The binder, a 70-residue minibinder built from two helices, covered one face of a long helix and a neighbouring patch of strand, loop and shorter helix on a tail fiber domain-containing protein from Bacillaceae. That surface offered a stripe of hydrophobic side chains bordered by charged ones. All structures and binding outcomes here were computed, and none was measured in an assay.

Target sequence: MYASEFNPASSVLYKDNIEPFSESGMDIVKDHPVFTYFLKSDLNEGIYDNKQIGFIAEAAPMLRKGDTINMYKGLSMNRKATQELITRLEEAEHKIADLEMAVN

Starting binder: MSSEEIRNFLEIMGYEAVEEAVEKAAKSGSKKAIRRLRRGTSEFRDLLRADSDDVDAFASVLDRLLDLIA

In silico complex, binder last:
């Protein structure tokens, strides 16, 4: 499947029971390992130089749907993790400011 | 895509390095270490806030933070 862009339908008009995501994005990202692998179809065709990087459905429980993964959930969990990291870095900057005061 | 995945890995490692460097700087009381830590942490936060995809910039900041805990 080829496209210049993908635009999932995301309006509130199509969604109900909307709540903030409260789980730790950092913990979820750490629990969804990324792998390298070769496609069996490539190997069967004698293609040995097409190493892939990505998720394995059986090891990605939040993203998994059968033998596929949901890419939008993957983007969402990464965004959540980045937002949490920004908050934690701001907290760390407060700790560092306290250290600077203590030694000056 | 692989660049984005590497960036997320560096983001988590960088935060963990900051927390360890804060603990180490608190024990040493070194003004030089604390100044380097402040600079590196601010640069790292700025990369995250900008939603930067510059993997080399993340790796460079990470290397400097890891030097503080070596």
């Amino acid at each position: 499947m080829y496209a210049s862009e993908f635009n999932p339908a995301s309006s509130v008009l199509y969604k109900d029971n909307i709540e903030p995501f409260s789980e730790s994005g950092m913990d979820i990202v750490k629990d969804h390992p990324v792998f390298t692998y070769f496609l069996k179809s490539d190997l069967n065709e004698g293609i040995y130089d097409n190493k892939q990087i990505g998720f394995i459905a059986e090891a990605a429980p939040m993203l998994r749907k059968g033998d596929t993964i949901n890419m939008y959930k993957g983007l969402s969990m990464n965004r959540k993790a980045t937002q949490e990291l920004i908050t934690r870095l701001e907290e760390a900057e407060h700790k560092i400011a306290d250290l600077e005061m203590a030694v000056n | 895509m692989s660049s984005e995945e590497i960036r997320n890995f560096l983001e988590i490692m960088g935060y963990e390095a900051v927390e360890e460097a804060v603990e180490k700087a608190a024990k040493s009381g070194s003004k030089k270490a604390i100044r380097r830590l402040r600079r590196g942490t601010s640069e790292f936060r700025d990369l995250l806030r900008a939603d930067s995809d510059d993997v080399d910039a993340f790796a460079s900041v990470l290397d400097r933070l890891l030097d503080l805990i070596a």

Each step compared a variant with the parent sequence, the best design up to that point. All replacements were in the binder.

## Step 1: K31R/D51S

Binder Lys31 rested against target Val103, and Asp51 formed a salt bridge with target Arg79. Relative to the parent sequence, K31R/D51S made a much poorer predicted binder, with no reliable placement on the target. Serine could not preserve the charge pair, a possible cause, though neither replacement was tested alone.

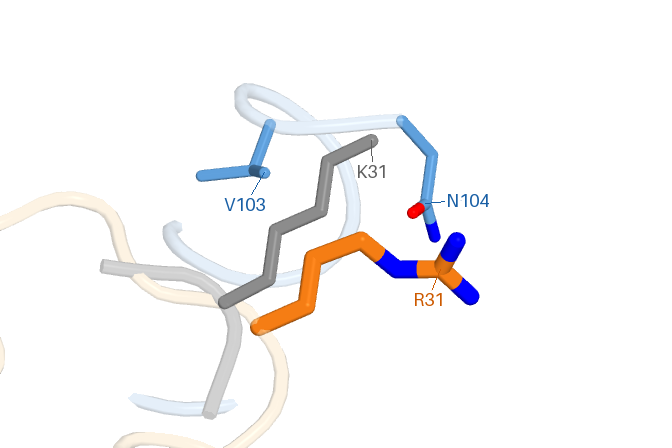
K31R near target Val103 and Asn104, with the old side chain gray, the new one orange and target residues blue. Dashes in these pictures mark polar contacts in a single prediction; only those that persist from model to model count as bonds in the text.

## Step 2: E5L/E19V/I34T

Binder Glu5 grazed target Val34, Ile53 and Gly54, Glu19 paired with target Lys95, and Ile34 lay against target Leu99, Glu100 and Val103. According to the prediction, the variant held the target far less well. Its position became uncertain, perhaps because it surrendered both a charge pair and hydrophobic surface.

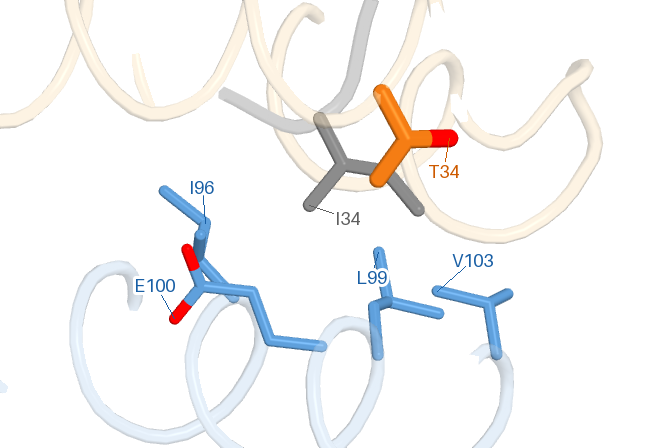
I34T with target Ile96, Leu99, Glu100 and Val103.

## Step 3: F44L

Phe44, in the binder's second helix, leaned on target Leu89. F44L seemed to enhance predicted affinity and entered the parent sequence. Leucine kept the same partner, so the contacts did not explain the gain; a smaller, flexible hydrophobic side chain may simply have fitted better than the ring.

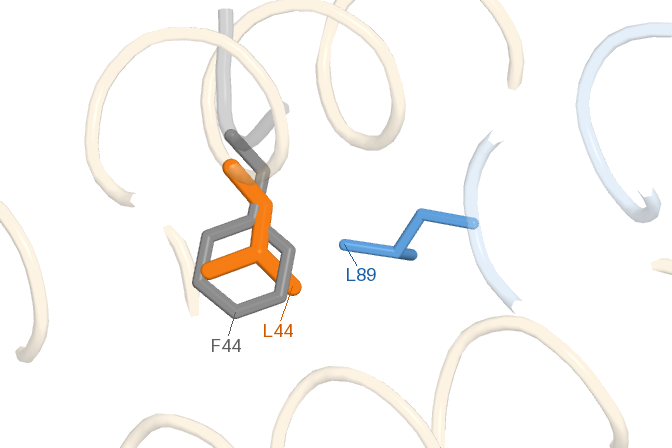
F44L with target Leu89.

## Step 4: F9W/I12Y/D51T

Binder Phe9 touched target Val34, Ile12 touched target Val29 and Lys30, and Asp51 paired with target Arg79. Following these replacements, predicted binding was sharply reduced. No dependable complex emerged. The larger aromatic groups may have crowded the first helix's contact surface, while threonine removed a charge.

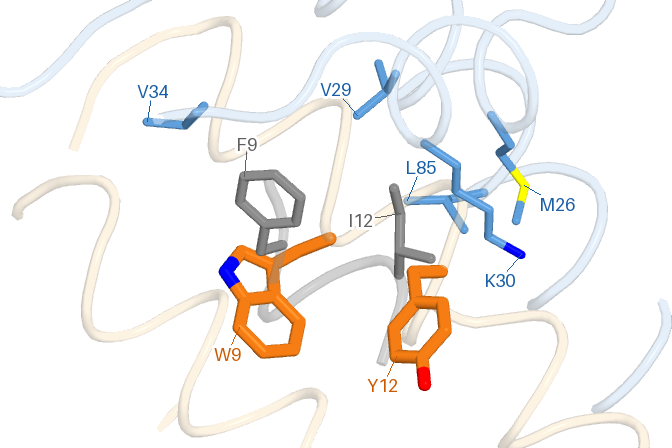
I12Y and F9W with target Met26, Val29, Lys30, Val34 and Leu85.

## Step 5: I12R/D51E

Binder Ile12 sat against target Val29 and Lys30, while Asp51 bridged to target Arg79. The prediction classed this variant as affinity-reducing. Glu51 kept the bridge, but Arg12 lost Val29 and brought a positive charge close to Lys30, suggesting repulsion. Binder Asn8 and Glu11 also lost their hydrogen bonds to target Asn78 and Thr82, respectively.

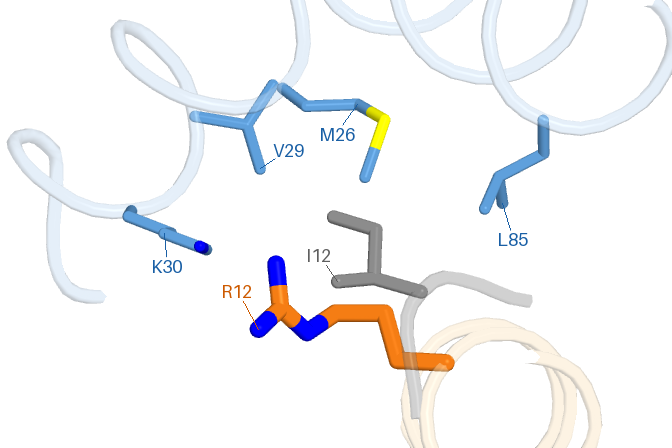
I12R with target Met26, Val29, Lys30 and Leu85.

## Step 6: E5A/L44V

Binder Glu5 contacted target Val34, and Leu44 contacted target Leu89. In predicted binding, the parent sequence had a large advantage. The variant could not be placed with confidence. Both side chains had shortened, and valine, which also favors helices less than leucine, may have fallen short of Leu89.

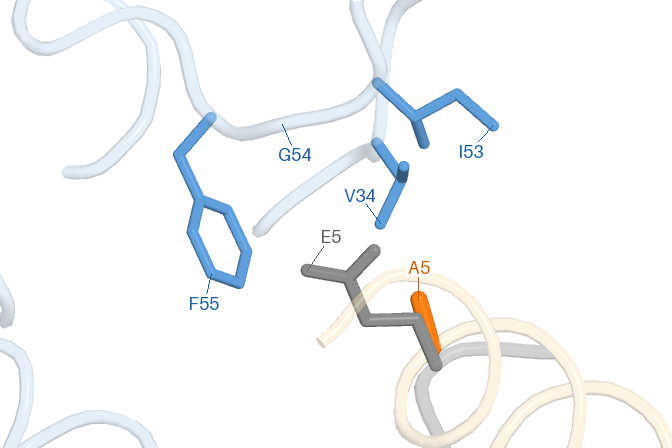
E5A with target Val34, Ile53, Gly54 and Phe55.

## Step 7: N8R/E19L/L48V

Binder Asn8 hydrogen-bonded to target Asn78, Glu19 paired with target Lys95, and Leu48 nestled against target Thr82, Leu85 and Ile86. Relative to the parent sequence, this was a far poorer predicted binder, without a trustworthy docked structure. Polar pairing and hydrophobic bulk had changed together, leaving the cause unresolved.

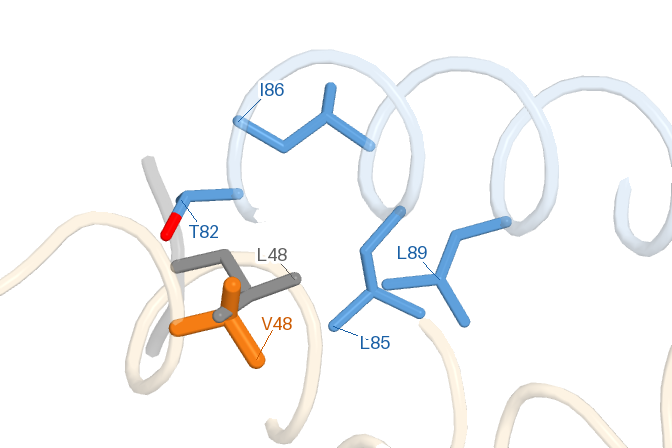
L48V with target Thr82, Leu85, Ile86 and Leu89.

## Step 8: E5A

Glu5, near the start of the binder's first helix, touched target Val34. According to the prediction, E5A held the target about as well as the parent sequence, which was retained. Alanine still reached Val34, and binder Leu48 picked up target Leu89. The carboxylate thus appeared dispensable, pointing to L44V as the likely problem in step 6.

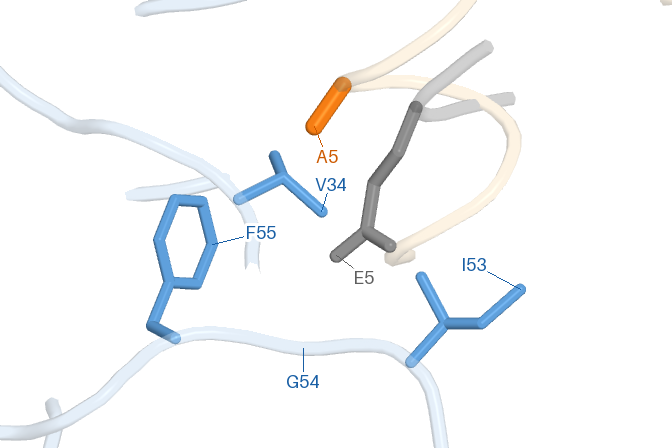
E5A with target Val34, Ile53, Gly54 and Phe55.

## Step 9: S42T

Binder Ser42 hydrogen-bonded to target Glu93. S42T seemed to leave predicted affinity essentially intact and was not carried forward. Threonine kept the bond, suggesting that either hydroxyl would serve, although binder Val22 slipped from target Lys95 and binder Thr41 from Glu93.

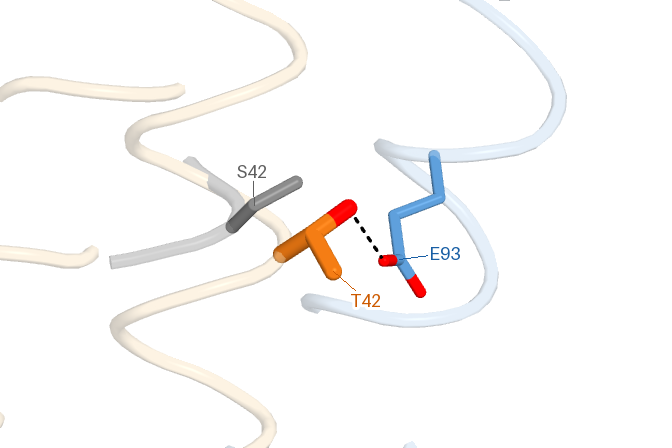
S42T with target Glu93.

## Step 10: V22I/A26I/L44R

Binder Val22 met target Lys95 and Ile96, Ala26 met target Leu99, and Leu44 met target Leu89. Following these replacements, computed binding fell steeply, and the binding arrangement was uncertain. Extra bulk may have pushed the helices apart, or arginine's charge may have been unwelcome beside Leu89.

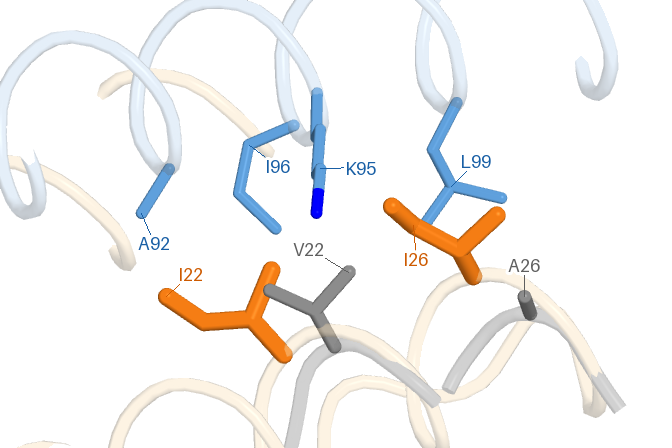
V22I and A26I with target Ala92, Lys95, Ile96 and Leu99.

## Step 11: L37I/R49A

Binder Leu37 touched target Ile96, while Arg49 lay along target Ile86 and paired with Glu90. The variant was classed as reducing predicted affinity. Ile37 kept its contact, but Ala49 hardly reached Ile86 and lost the salt bridge. That loss was the likelier cause, since arginine supplied both a nonpolar stem and a charged tip.

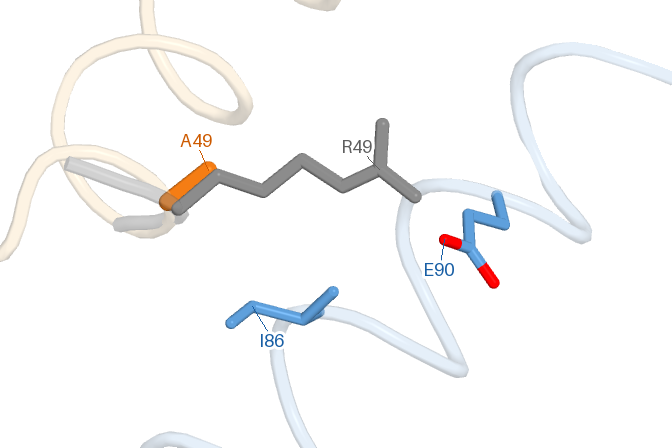
R49A with target Ile86 and Glu90.

## Step 12: E19R

Binder Glu19 formed a salt bridge with target Lys95. In predicted binding, the advantage went heavily to the parent sequence. E19R alone left the complex poorly defined, probably because attraction became repulsion. Losing this acid could also have contributed in steps 2 and 7.

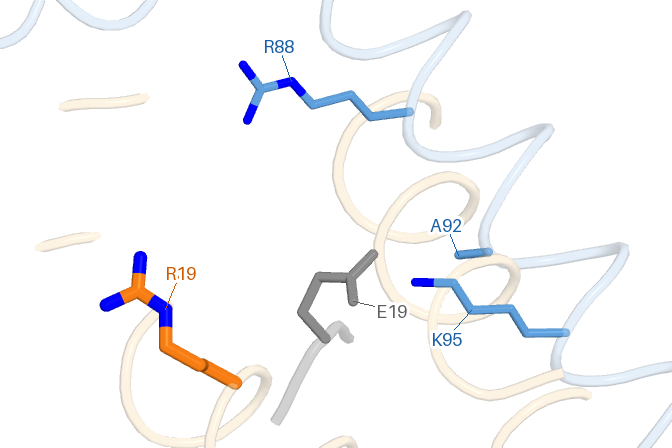
E19R with target Arg88, Ala92 and Lys95.

## Step 13: E5Q/F9N

Binder Glu5 and Phe9 both rested on target Val34. Relative to the parent sequence, E5Q/F9N made a better predicted binder, and both were kept. Gln5 hydrogen-bonded to target Asn78 and the backbones of Val29 and His32, while touching Val34 and Phe55. Asn9 only brushed Val29. Binder Met1 also gained target Met71 and Gly74, and Asn8 gained Val29.

Unlike glutamate, glutamine can donate hydrogen bonds to backbone carbonyls. Removing the neighbouring ring may have made room for this, so the credit belonged to the pair.

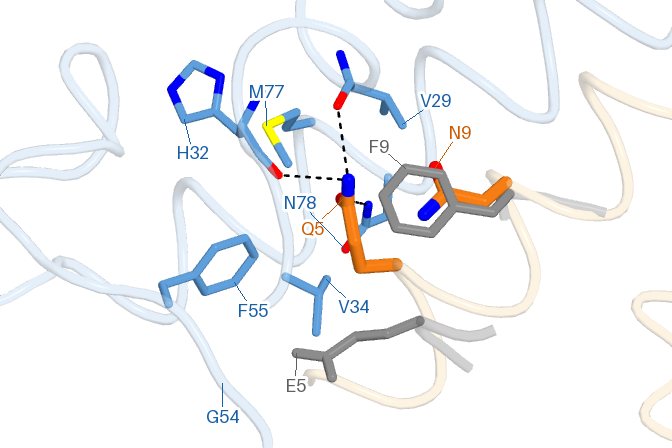
E5Q and F9N with target Val29, His32, Val34, Gly54, Phe55, Met77 and Asn78.

## Step 14: E4H/A26I/L37Q

Binder Glu4 contacted target Asn78, Ala26 contacted target Leu99, and Leu37 contacted target Ile96. According to the prediction, the variant was much worse at holding the target and had no credible bound position. Glutamine put a polar group at a hydrophobic contact, and A26I, shared with step 10, may again have been too bulky.

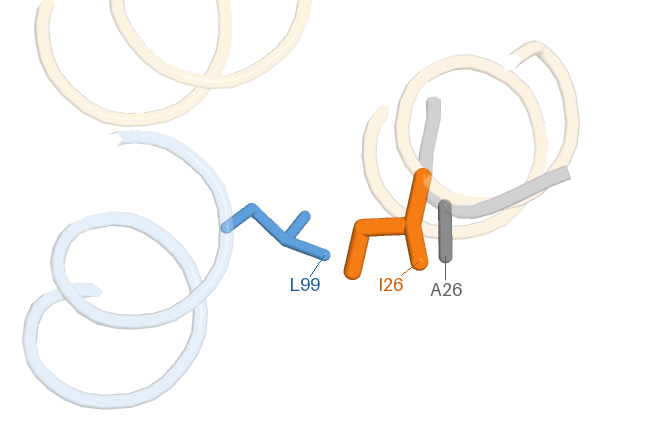
A26I with target Leu99.

## Step 15: L48I

Binder Leu48 lay against target Thr82, Leu85 and Ile86. L48I seemed to leave predicted affinity about the same, so the parent sequence stood. Isoleucine retained only Ile86, and binder Glu11 lost its hydrogen bond to Thr82, suggesting that the lost contacts contributed little.

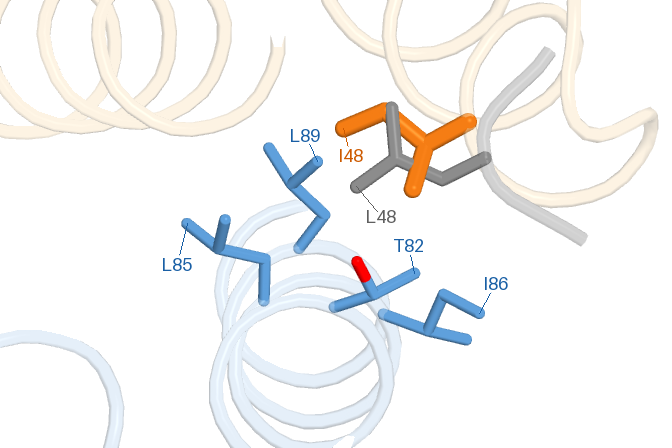
L48I with target Thr82, Leu85, Ile86 and Leu89.

## Step 16: N8R/E19Q

Binder Asn8 touched target Val29 and hydrogen-bonded to Asn78 and Thr82, while Glu19 paired with target Lys95. Following N8R/E19Q, predicted binding was greatly reduced. Arg8 kept the Thr82 bond but lost Val29 and the Asn78 bond, and Gln19 found no lasting partner. Nearby, binder Met1, Ala-sized or larger neighbours aside, lost target Gly74, Glu4 lost Asn78, and Gln5 lost its bond to Val29. Both a disturbed polar network and the missing charge probably mattered.

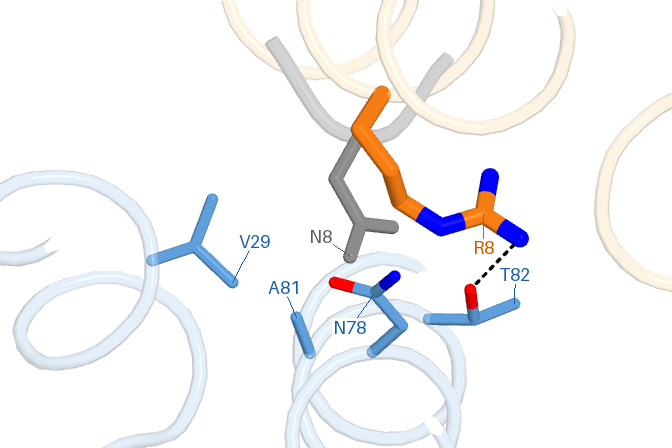
N8R with target Val29, Asn78, Ala81 and Thr82.

## Step 17: S2I/E4A/L48I

Binder Ser2 touched target Ile53, Glu4 touched target Asn78, and Leu48 touched target Thr82, Leu85 and Ile86. The prediction classed this variant as affinity-enhancing, and it became the parent sequence. Ile2 spread across target Ile53, Gly54 and Phe55, Ala4 kept Asn78, and Ile48 behaved as in step 15, again with loss of the Glu11 bond. Since L48I alone had been neutral, the gain probably involved the other replacements, perhaps through Ile2's wider hydrophobic contact.

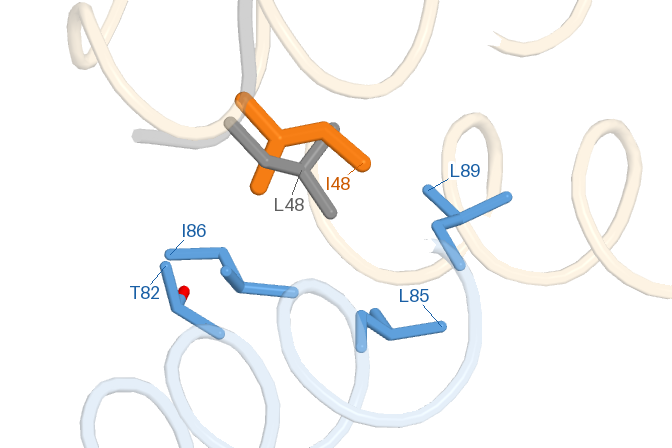
L48I with target Thr82, Leu85, Ile86 and Leu89.

## Step 18: R38Y

Binder Arg38 lay across target Ile96 and formed a salt bridge with Glu100. In predicted binding, the parent sequence came out far ahead. The variant had no convincing placement, plausibly because tyrosine's rigid, uncharged ring could not reproduce arginine's reach toward the acid.

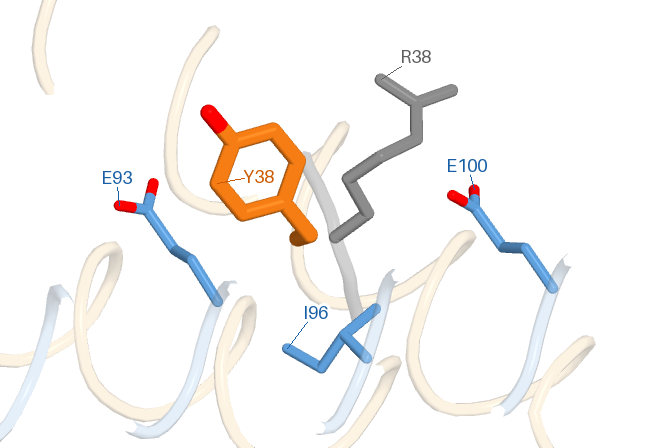
R38Y with target Glu93, Ile96 and Glu100.

## Step 19: I12V/Y15F/K31R

Binder Ile12 contacted target Met26, Val29, Lys30 and Leu85, Tyr15 contacted target Met26, Leu85, Arg88 and Leu89, and Lys31 contacted target Val103. Relative to the parent sequence, the variant was a poorer predicted binder. Val12 lost Val29, Phe15 kept tyrosine's partners, and Arg31 added a hydrogen bond to Val103's backbone. Binder Glu19 and Val22 both lost target Lys95, so small changes may have shifted the first helix.

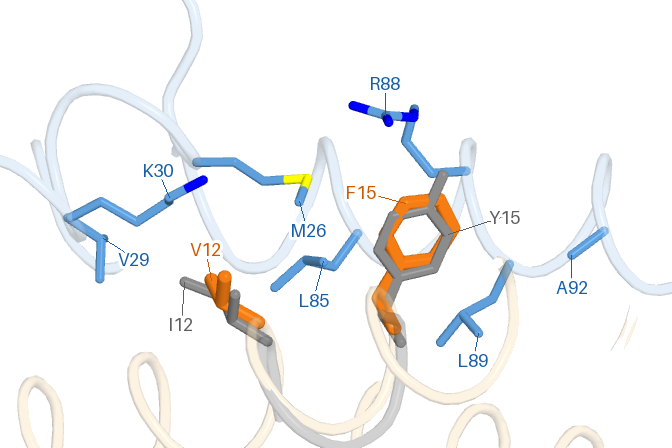
Y15F and I12V with target Met26, Val29, Lys30, Leu85, Arg88, Leu89 and Ala92.

## What the target wanted

The best design came from step 17 and carried S2I/E4A/E5Q/F9N/F44L/L48I. It was predicted to bind far better than the start, with a confidently modelled interface.

Final binder: MISAQIRNNLEIMGYEAVEEAVEKAAKSGSKKAIRRLRRGTSELRDLIRADSDDVDAFASVLDRLLDLIA

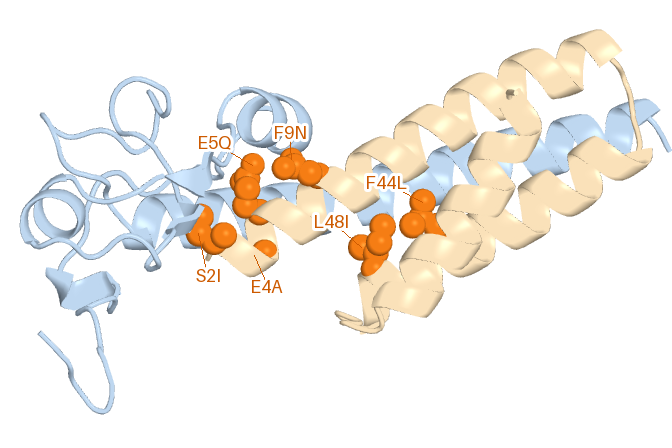
The final complex, target pale blue and binder pale orange, with side chains that differ from the start as orange spheres.

The predictions favored hydrophobic binder residues along the target's nonpolar stripe: Ile12 and Tyr15 near Met26 and Leu85, leucine or isoleucine at 48 against Ile86, Leu44 against Leu89, and Leu37 and Ile34 against Ile96 and Leu99. Position 44 preferred leucine to phenylalanine and apparently to valine. At the binder's amino end, they favored Ile2 over the target's strand, and the amides of Gln5 and Asn8 around target Asn78, accompanied by Asn9.

Along the edges, they favored complementary charges: binder Glu19 for target Lys95, Arg38 for Glu100, probably Arg49 for Glu90, and an acid at 51 for Arg79. Binder Glu16 and Arg45 paired with target Lys30 and Glu93 but went untested. The predictions argued against breaking salt bridges or placing positive charge beside the target's lysines and, less certainly because replacements came together, against enlarging binder Ala26 or shrinking and polarizing the hydrophobic contacts.